Side-chain choices for a nanobody against a toxin-antitoxin repressor

The target is the cytotoxic translational repressor of a toxin-antitoxin stability system.

Target sequence: MNEVVYTRKAAKQLRRIQPVDSKAIRNECNKLTGMPNCSNVKALTNHEYQYRLRVGNFRVFFNFDGAICIVTIEEVKKRDERTY

Starting nanobody, numbered sequentially along the chain: QVQLVESGGGLVQAGDSLRVSCAGSGFPLSFKMLGWFRQAPGKEREFVASIIGRGRINYADSVRGRFTISRDNAESMMYLQMNSLKPEDTAVYYCAASHSIFYDYGDEEFYGYWGQGTQVTVSS

In silico complex, binder last:
Amino acid sequence: MNEVVYTRKAAKQLRRIQPVDSKAIRNECNKLTGMPNCSNVKALTNHEYQYRLRVGNFRVFFNFDGAICIVTIEEVKKRDERTY
Amino acid sequence: QVQLVESGGGLVQAGDSLRVSCAGSGFPLSFKMLGWFRQAPGKEREFVASIIGRGRINYADSVRGRFTISRDNAESMMYLQMNSLKPEDTAVYYCAASHSIFYDYGDEEFYGYWGQGTQVTVSS
């Protein structure tokens, strides 16, 4: 079972998000303890982060190191309007 | 409602040992990051020790080797055993907790739950 750890950057981004959405995002991030067997996760190509988790209008970018069983939440951003 | 309560502070002499305790509802089972901080008179609150995730422990350099952080899930308690106490350890000691793990475990801003503190005074 993986540990889910937030970077300083991701933590600050979450603090600027409305409390209801921030709580929903953190609840969904807790499910990443189940990586690599997780829903709403997409592997990214040509990107600085390995994976993206979808939570409503938000996207959570994270890296997963299966050798040490750590999921690192790197950024939390609103969805790009062009990807709706 | 989560409330953290410290106990066990007091007046001791340099070289003595003292154990402070932290209790709270849902503690420690619901928290993934647990910490002790302290604030000496006229100084900013500083990190002392943490237990994170599956049990990773960290100490501030100033207390490493003298202080031991631990938890007891059966009693829902966290402890800080302070040995070889020095006058410079005089401070109000606070327990702190977070439901999430943050990389900056020594930064108080990432702990959402705090006790009221317990005074530890070390005389020479």

Every structure and binding outcome here is a computed prediction, not a measurement.

1. Q: A colleague expects that changing the binder's Phe102 to Leu weakens binding. Is that so? A: Yes, predicted binding is far weaker. In CDR3, Phe102 rests against the target's Tyr6 and Ala11, and with Leu the model finds no convincing complex. A broad aromatic ring probably fills this spot better than a branched chain. The starting design remains the template, the best design so far, on which each round builds.

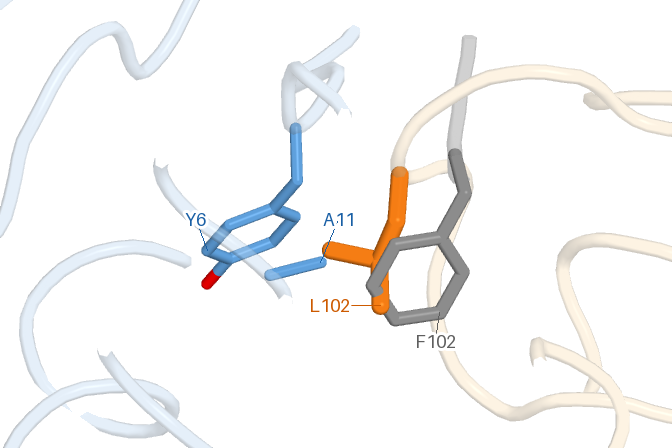
Phe102 to Leu beside the target's Tyr6 and Ala11, with the old side chain gray, the new one orange and target residues blue. Only one of the repeated predictions is pictured each time, with dashes for its possible hydrogen bonds; the description keeps to bonds found in a majority of the models.

2. Q: How would you describe the impact of Phe110 to Ser? A: Strongly negative, by prediction. This CDR3 ring lies against Arg8 and Ala11 on a target helix, and the Ser variant cannot be placed reliably. A small polar group presumably leaves that surface uncovered.

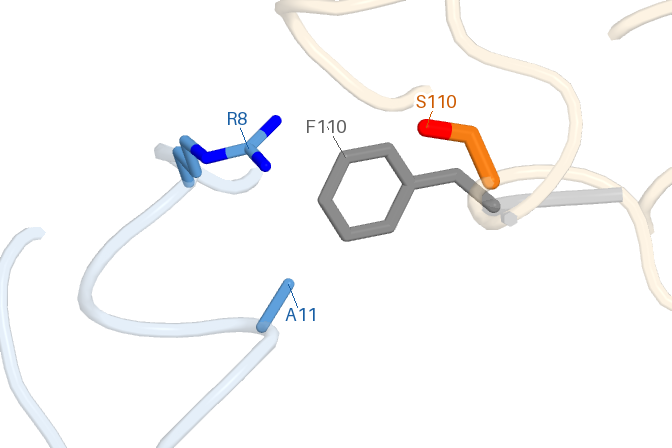
Phe110 to Ser, with the target's Arg8 and Ala11.

3. Q: Are Ile101 to Asn and Asp104 to Tyr, together, bad news? A: Yes, very bad news for modelled binding. Ile101 touches the target's Glu3 and Val5 and hydrogen-bonds to its Tyr6, backbone to backbone, while Asp104 forms a salt bridge with its Arg8. The variant has no dependable binding mode. Losing either the hydrophobic side chain or the charge could be responsible.

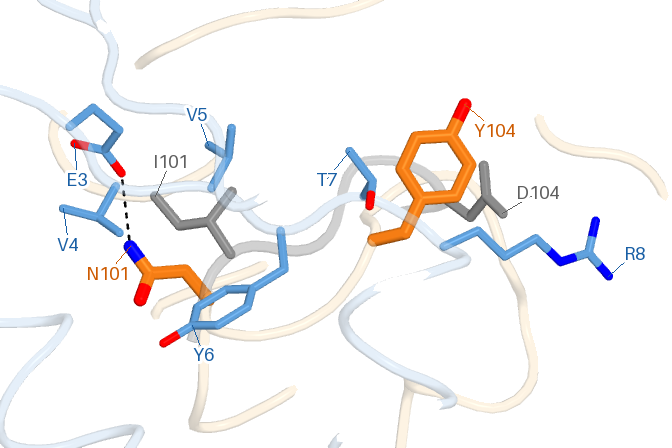
Ile101 to Asn and Asp104 to Tyr, along the target's Glu3 to Arg8.

4. Q: What's the verdict on Ile101 to Val with Phe102 to Tyr? A: Unfavourable, with weaker predicted binding. Val101 keeps the target's Val5 and the backbone bond but no longer reaches its Glu3. Tyr102 touches the target's Tyr6 and Ala11 as Phe did. The shorter side chain at 101 may be the cost, though this round cannot separate the substitutions.

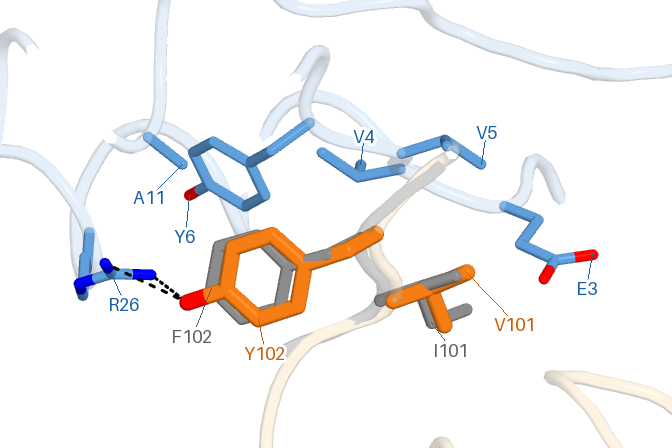
Ile101 to Val and Phe102 to Tyr, near the target's Glu3, Val5, Tyr6 and Ala11.

5. Q: What is the binding outcome of Arg56 to Trp with Ile101 to Phe? A: Severely impaired, in the model, with no trustworthy complex. Trp cannot replace the salt bridge from Arg56, in CDR2, to the target's Glu3, and Phe may be too bulky beside the target's Val5. Either could explain it.

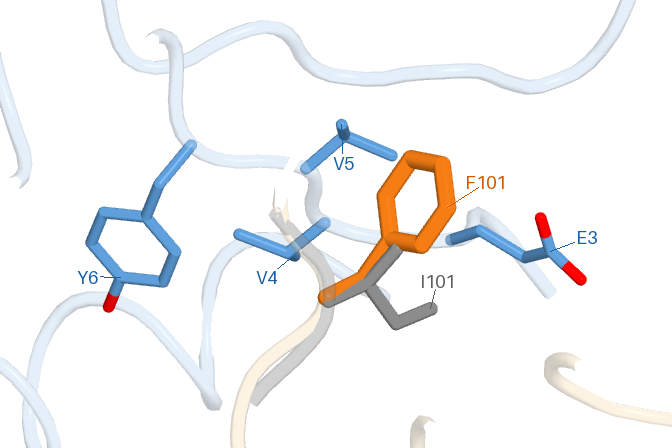
Ile101 to Phe, with the target's Glu3, Val5 and Tyr6.

6. Q: Is the Ser100 to Asp variant a poorer binder than the template? A: No, it is predicted to be far better. Like Ser, this CDR3 Asp sits against the target's Tyr6, but it adds a salt bridge to Arg26 on a target helix. That charge pairing is the likely gain, and the variant becomes the template.

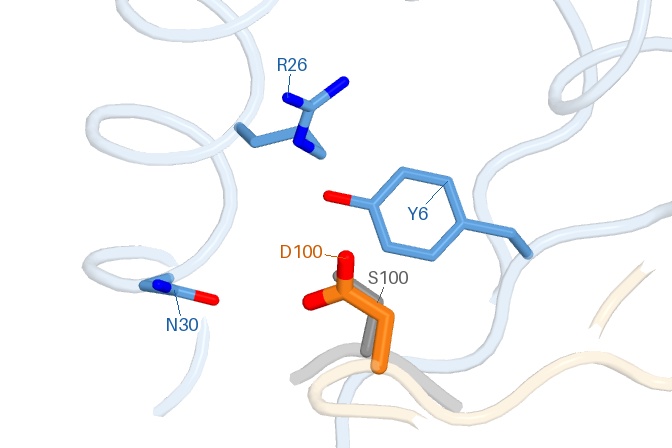
Ser100 to Asp, with the target's Tyr6, Arg26 and Asn30.

7. Q: My colleague thinks Gly112 to Glu binds more poorly. Do you agree? A: No, predicted binding is comparable. Gly112, in CDR3, has no lasting contact, whereas Glu pairs with the target's Arg26, against which Asp100 now also nestles. Meanwhile the binder's Glu109 loses a salt bridge to the target's Arg8. The changes may cancel, and the template keeps Gly.

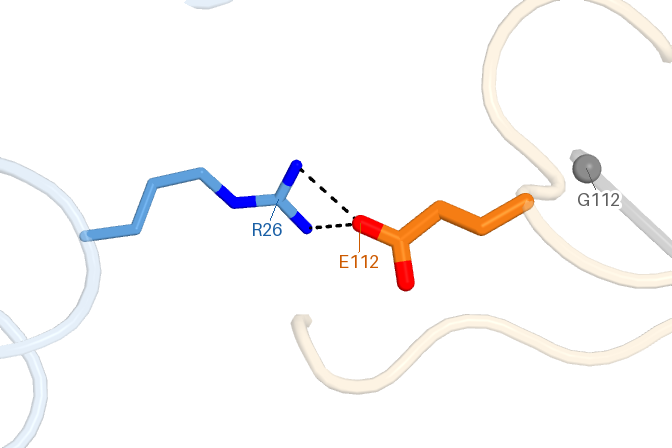
Gly112 to Glu, with the target's Arg26.

8. Q: What impact do Asp104 to Asn and Asp107 to Lys have together? A: A large negative one, the model suggests. Both CDR3 aspartates form salt bridges with the target's Arg8. Asn104 merely touches it, Lys107 makes no consistent contact, and the binder's Glu109 and Phe110 also let go of it. New contacts elsewhere do not compensate, so Arg8 appears to need acidic partners.

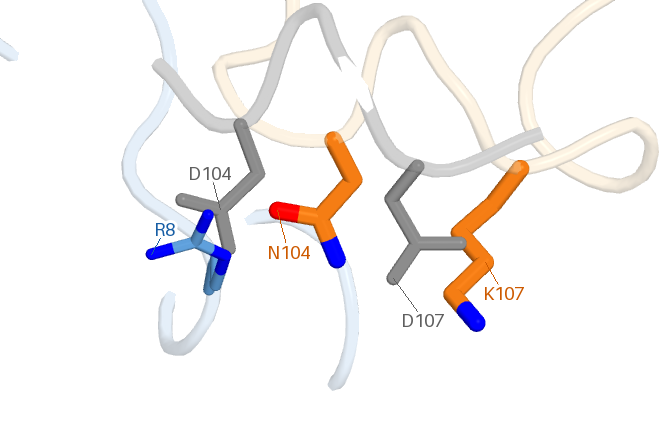
Asp104 to Asn and Asp107 to Lys, with the target's Arg8.

9. Q: May I ask whether Ile101 to Leu is bad news? A: Neither good nor bad, by prediction. Leu keeps the target's Val5 and the backbone bond to its Tyr6 but drops its Glu3, while the binder's Tyr103 gains contacts with the target's Thr7 and Thr72. An aliphatic chain of Ile's size seems sufficient, even without touching Glu3. Ile stays.

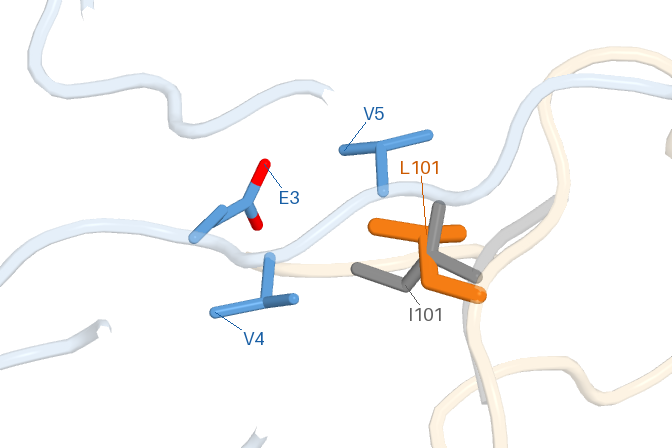
Ile101 to Leu, with the target's Glu3, Val4 and Val5.

10. Q: And the verdict on Arg54 to His? A: Neutral, with predicted binding about unchanged. At this CDR2 position, His still lies against the target's Glu3 and keeps a backbone hydrogen bond to it. The salt bridge to Glu3 and the hydrogen bond to the target's Met1 backbone disappear, so they appear dispensable. The template retains Arg.

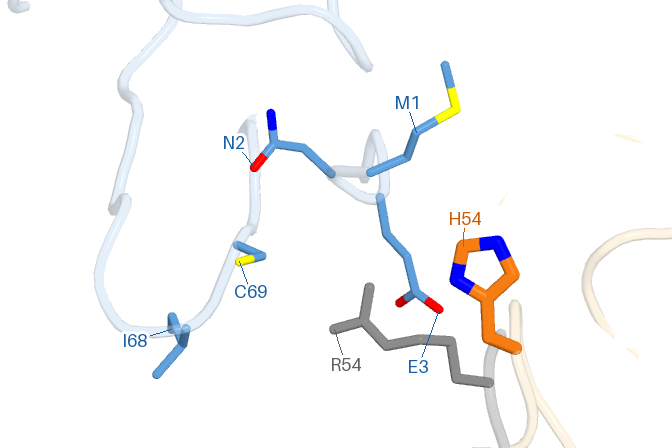
Arg54 to His, with the target's Met1, Asn2 and Glu3.

11. Q: How would you characterise the outcome of Glu109 to Arg? A: Impaired binding is expected. In the template, this CDR3 glutamate forms salt bridges with the target's Arg8, Lys12 and Arg15. Arg makes no stable contact, probably repelled by that positive patch. The binder's Phe110 also slips off Arg8, and its Arg54 loses the bridge to the target's Glu3.

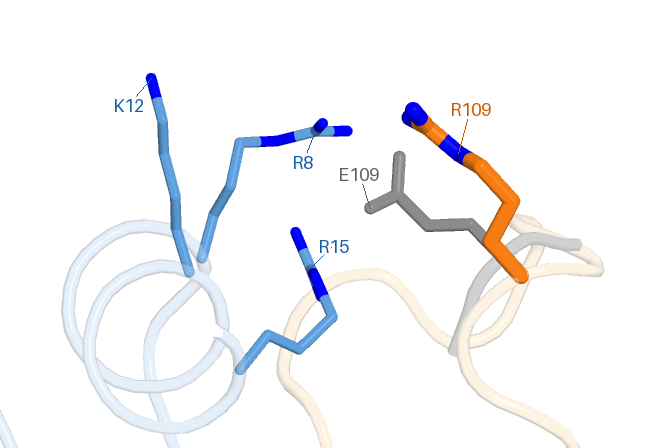
Glu109 to Arg, with the target's Arg8, Lys12 and Arg15.

12. Q: Do Arg56 to Thr and Tyr103 to Phe make a poorer binder? A: Yes, a poorer one in the model. Thr56 gives up the salt bridge to the target's Glu3, which the binder's Ile101 also stops touching. Phe103, in CDR3, keeps its backbone bond to the target's Tyr6 but leaves its Val5. The lost charge pair is a plausible cause, though it is not tested alone.

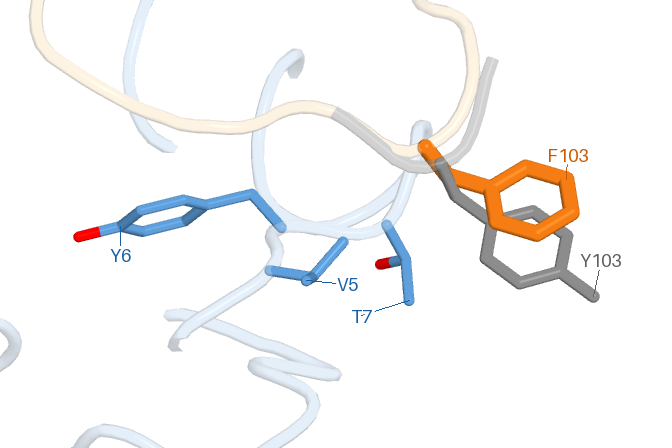
Tyr103 to Phe, with the target's Val5, Tyr6 and Thr7.

13. Q: Is it true, as a colleague suspects, that Tyr103 to Trp weakens binding? A: No, computed binding is similar. Trp preserves the backbone bond and extends from the target's Val5 to its Thr7 and Thr72, while the binder's Arg54 loses its bridge to the target's Glu3. There seems to be room for a larger ring but no net reward, so Tyr stays.

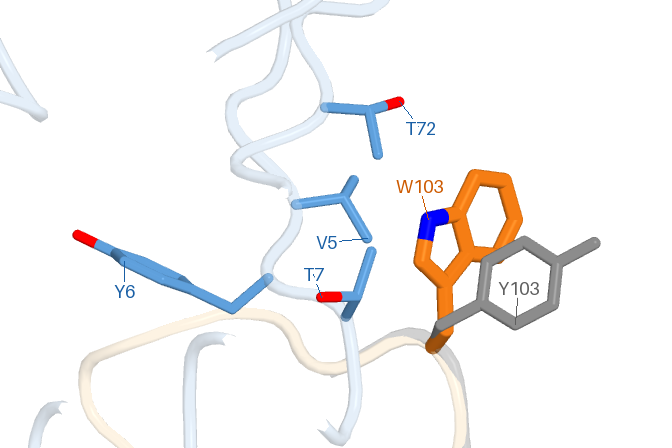
Tyr103 to Trp, with the target's Val5, Tyr6, Thr7 and Thr72.

14. Q: How would you describe the impact of Phe102 to Tyr alone? A: Positive, by prediction. The ring still meets the target's Tyr6 and Ala11, and the added hydroxyl hydrogen-bonds to its Arg26, probably explaining the gain. That bond was absent in round 4, where the binder had Val101 and Ser100, so its neighbours may matter. This variant becomes the template.

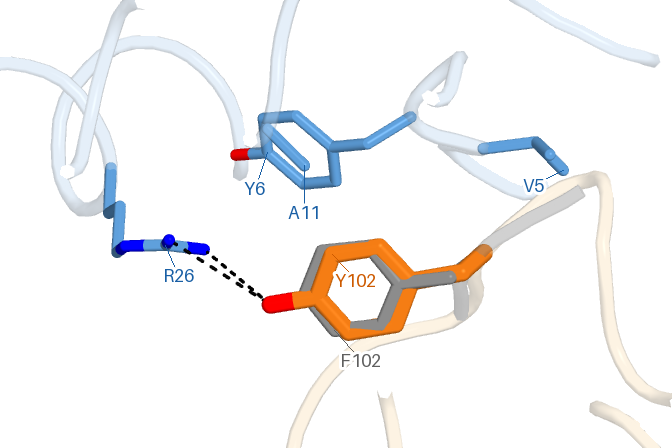
Phe102 to Tyr, with the target's Tyr6, Ala11 and Arg26.

15. Q: Is Pro28 to Ala bad news for the binder? A: No, predicted binding is about the same. Neither residue engages the target from this CDR1 position, which probably explains the indifference. Pro is retained.

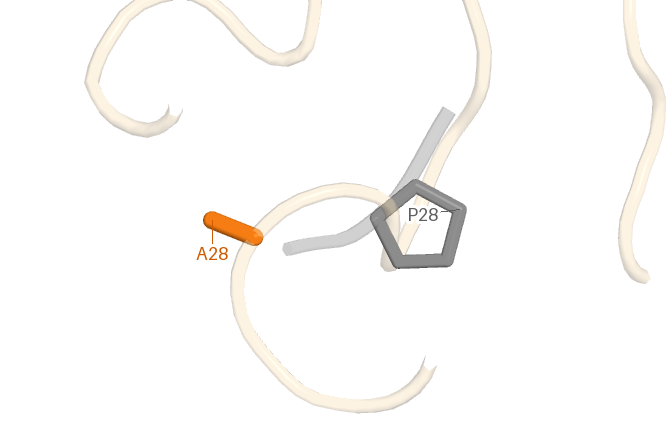
Pro28 to Ala, with no target residue near enough to draw.

16. Q: What's the verdict on Asp100 to Trp with Asp104 to Trp? A: Very unfavourable, as modelled, with no credible complex. The aspartates pair with the target's Arg26 and Arg8, respectively. Trp removes those charges and adds considerable bulk, and either position could account for the loss.

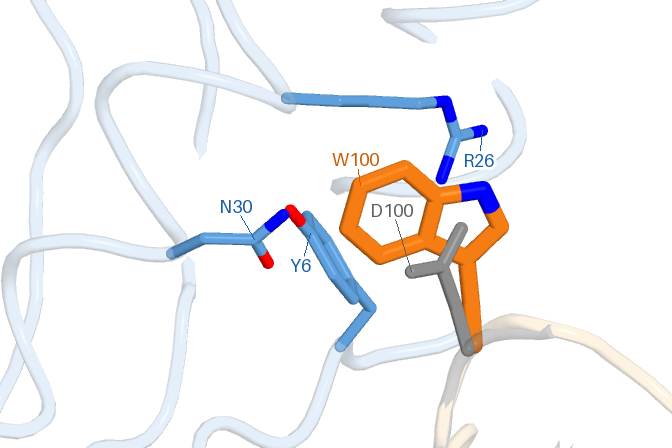
Asp100 to Trp, with the target's Tyr6, Arg26 and Asn30.

17. Q: What is the binding outcome of Ile101 to Arg? A: Greatly impaired, by prediction. Arg gains a salt bridge to the target's Glu3 and keeps both the contact with its Val5 and the backbone bond, but the binder's Tyr102 loses its hydrogen bond to the target's Arg26. The contacts hardly explain so large a drop. Perhaps a long, charged chain fits badly where a compact hydrophobic one sat.

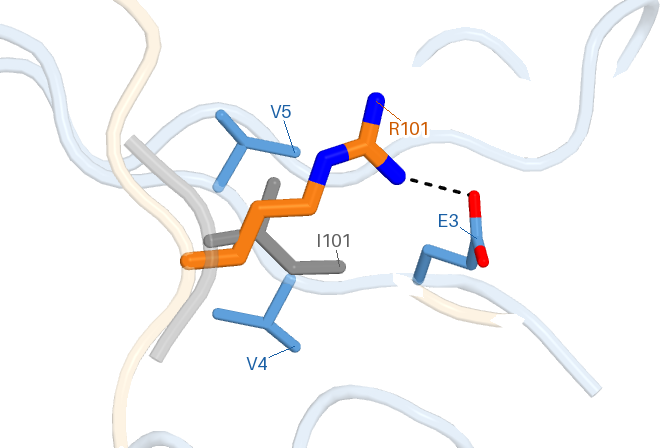
Ile101 to Arg, with the target's Glu3, Val4 and Val5.

18. Q: Is the variant with Tyr103 to Ile and Phe110 to Leu a poorer binder? A: Yes, it is predicted to be. Ile103 keeps the backbone bond and touches the target's Val5 and Thr7. Leu110 only grazes the target's Ala11 and Arg15, where Phe lay against its Arg8 and Ala11. Contacts from the binder's Ile101 to Glu3 and Glu109 to Arg15 also vanish. Round 2 makes the missing Phe110 ring the likelier cause, without proving it.

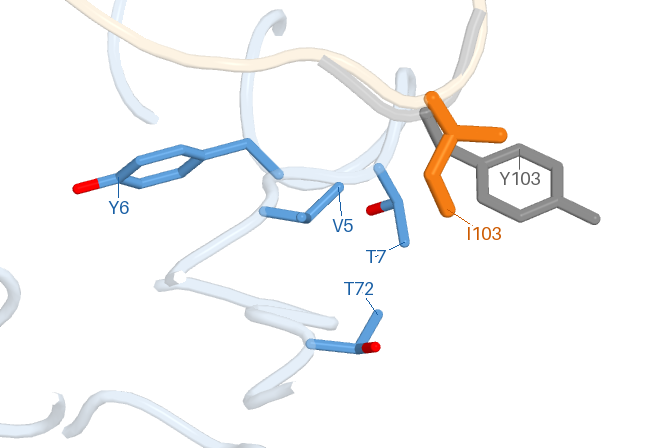
Tyr103 to Ile, with the target's Val5, Tyr6, Thr7 and Thr72.

19. Q: A colleague believes Leu29 to Ser with Tyr103 to Arg weakens binding. Your opinion? A: No, predicted binding is stronger. Position 29, in CDR1, stays clear of the target with either residue. Arg103 keeps the backbone bond to the target's Tyr6 and adds contact with its Thr7. That small change does not clearly explain the gain, and neither substitution can be credited alone. Both are carried forward.

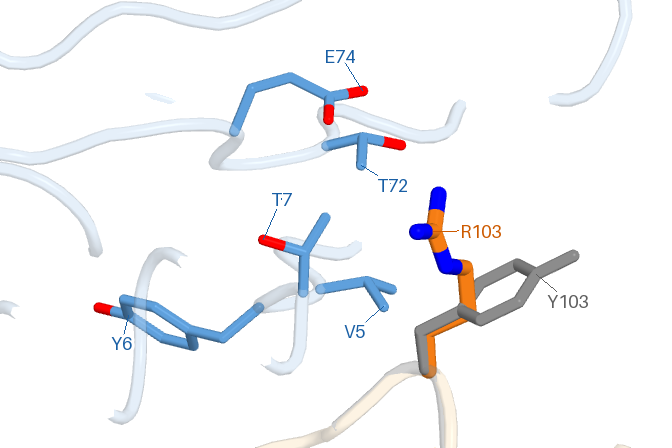
Tyr103 to Arg, with the target's Tyr6, Thr7, Thr72 and Glu74.

The best design overall carries Leu29 to Ser, Ser100 to Asp, Phe102 to Tyr and Tyr103 to Arg. It is predicted to bind far better than the start, with a confidently modelled interface.

Final sequence: QVQLVESGGGLVQAGDSLRVSCAGSGFPSSFKMLGWFRQAPGKEREFVASIIGRGRINYADSVRGRFTISRDNAESMMYLQMNSLKPEDTAVYYCAASHDIYRDYGDEEFYGYWGQGTQVTVSS

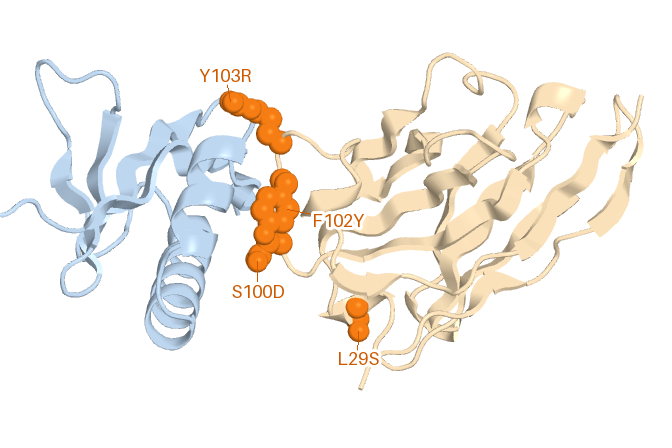
The whole final complex, with the target pale blue, the binder pale orange and side chains that differ from the start as orange spheres.

For this target, the predictions favor a CDR3 whose backbone pairs with the target's Tyr6 through binder positions 101 and 103. Position 101 suits Ile or Leu against the target's Val5, while 103 accepts Tyr, Trp or Arg. Aromatic rings are preferred at binder positions 102 and 110, both touching the target's Ala11, with Tyr102 also reaching its Arg26.

The predictions also favor matched charges: the binder's Asp100 for the target's Arg26, and its Asp104, Asp107 and Glu109 for the patch around the target's Arg8 and Arg15. In CDR2, Arg56 seems worth keeping opposite the target's Glu3, whereas position 54 tolerates His.

Avoid positive charges facing the basic patch, Arg at binder position 101, and smaller, non-aromatic side chains at 102 or 110. An extra salt bridge, as Glu112 and Arg101 show, does not by itself improve predicted binding.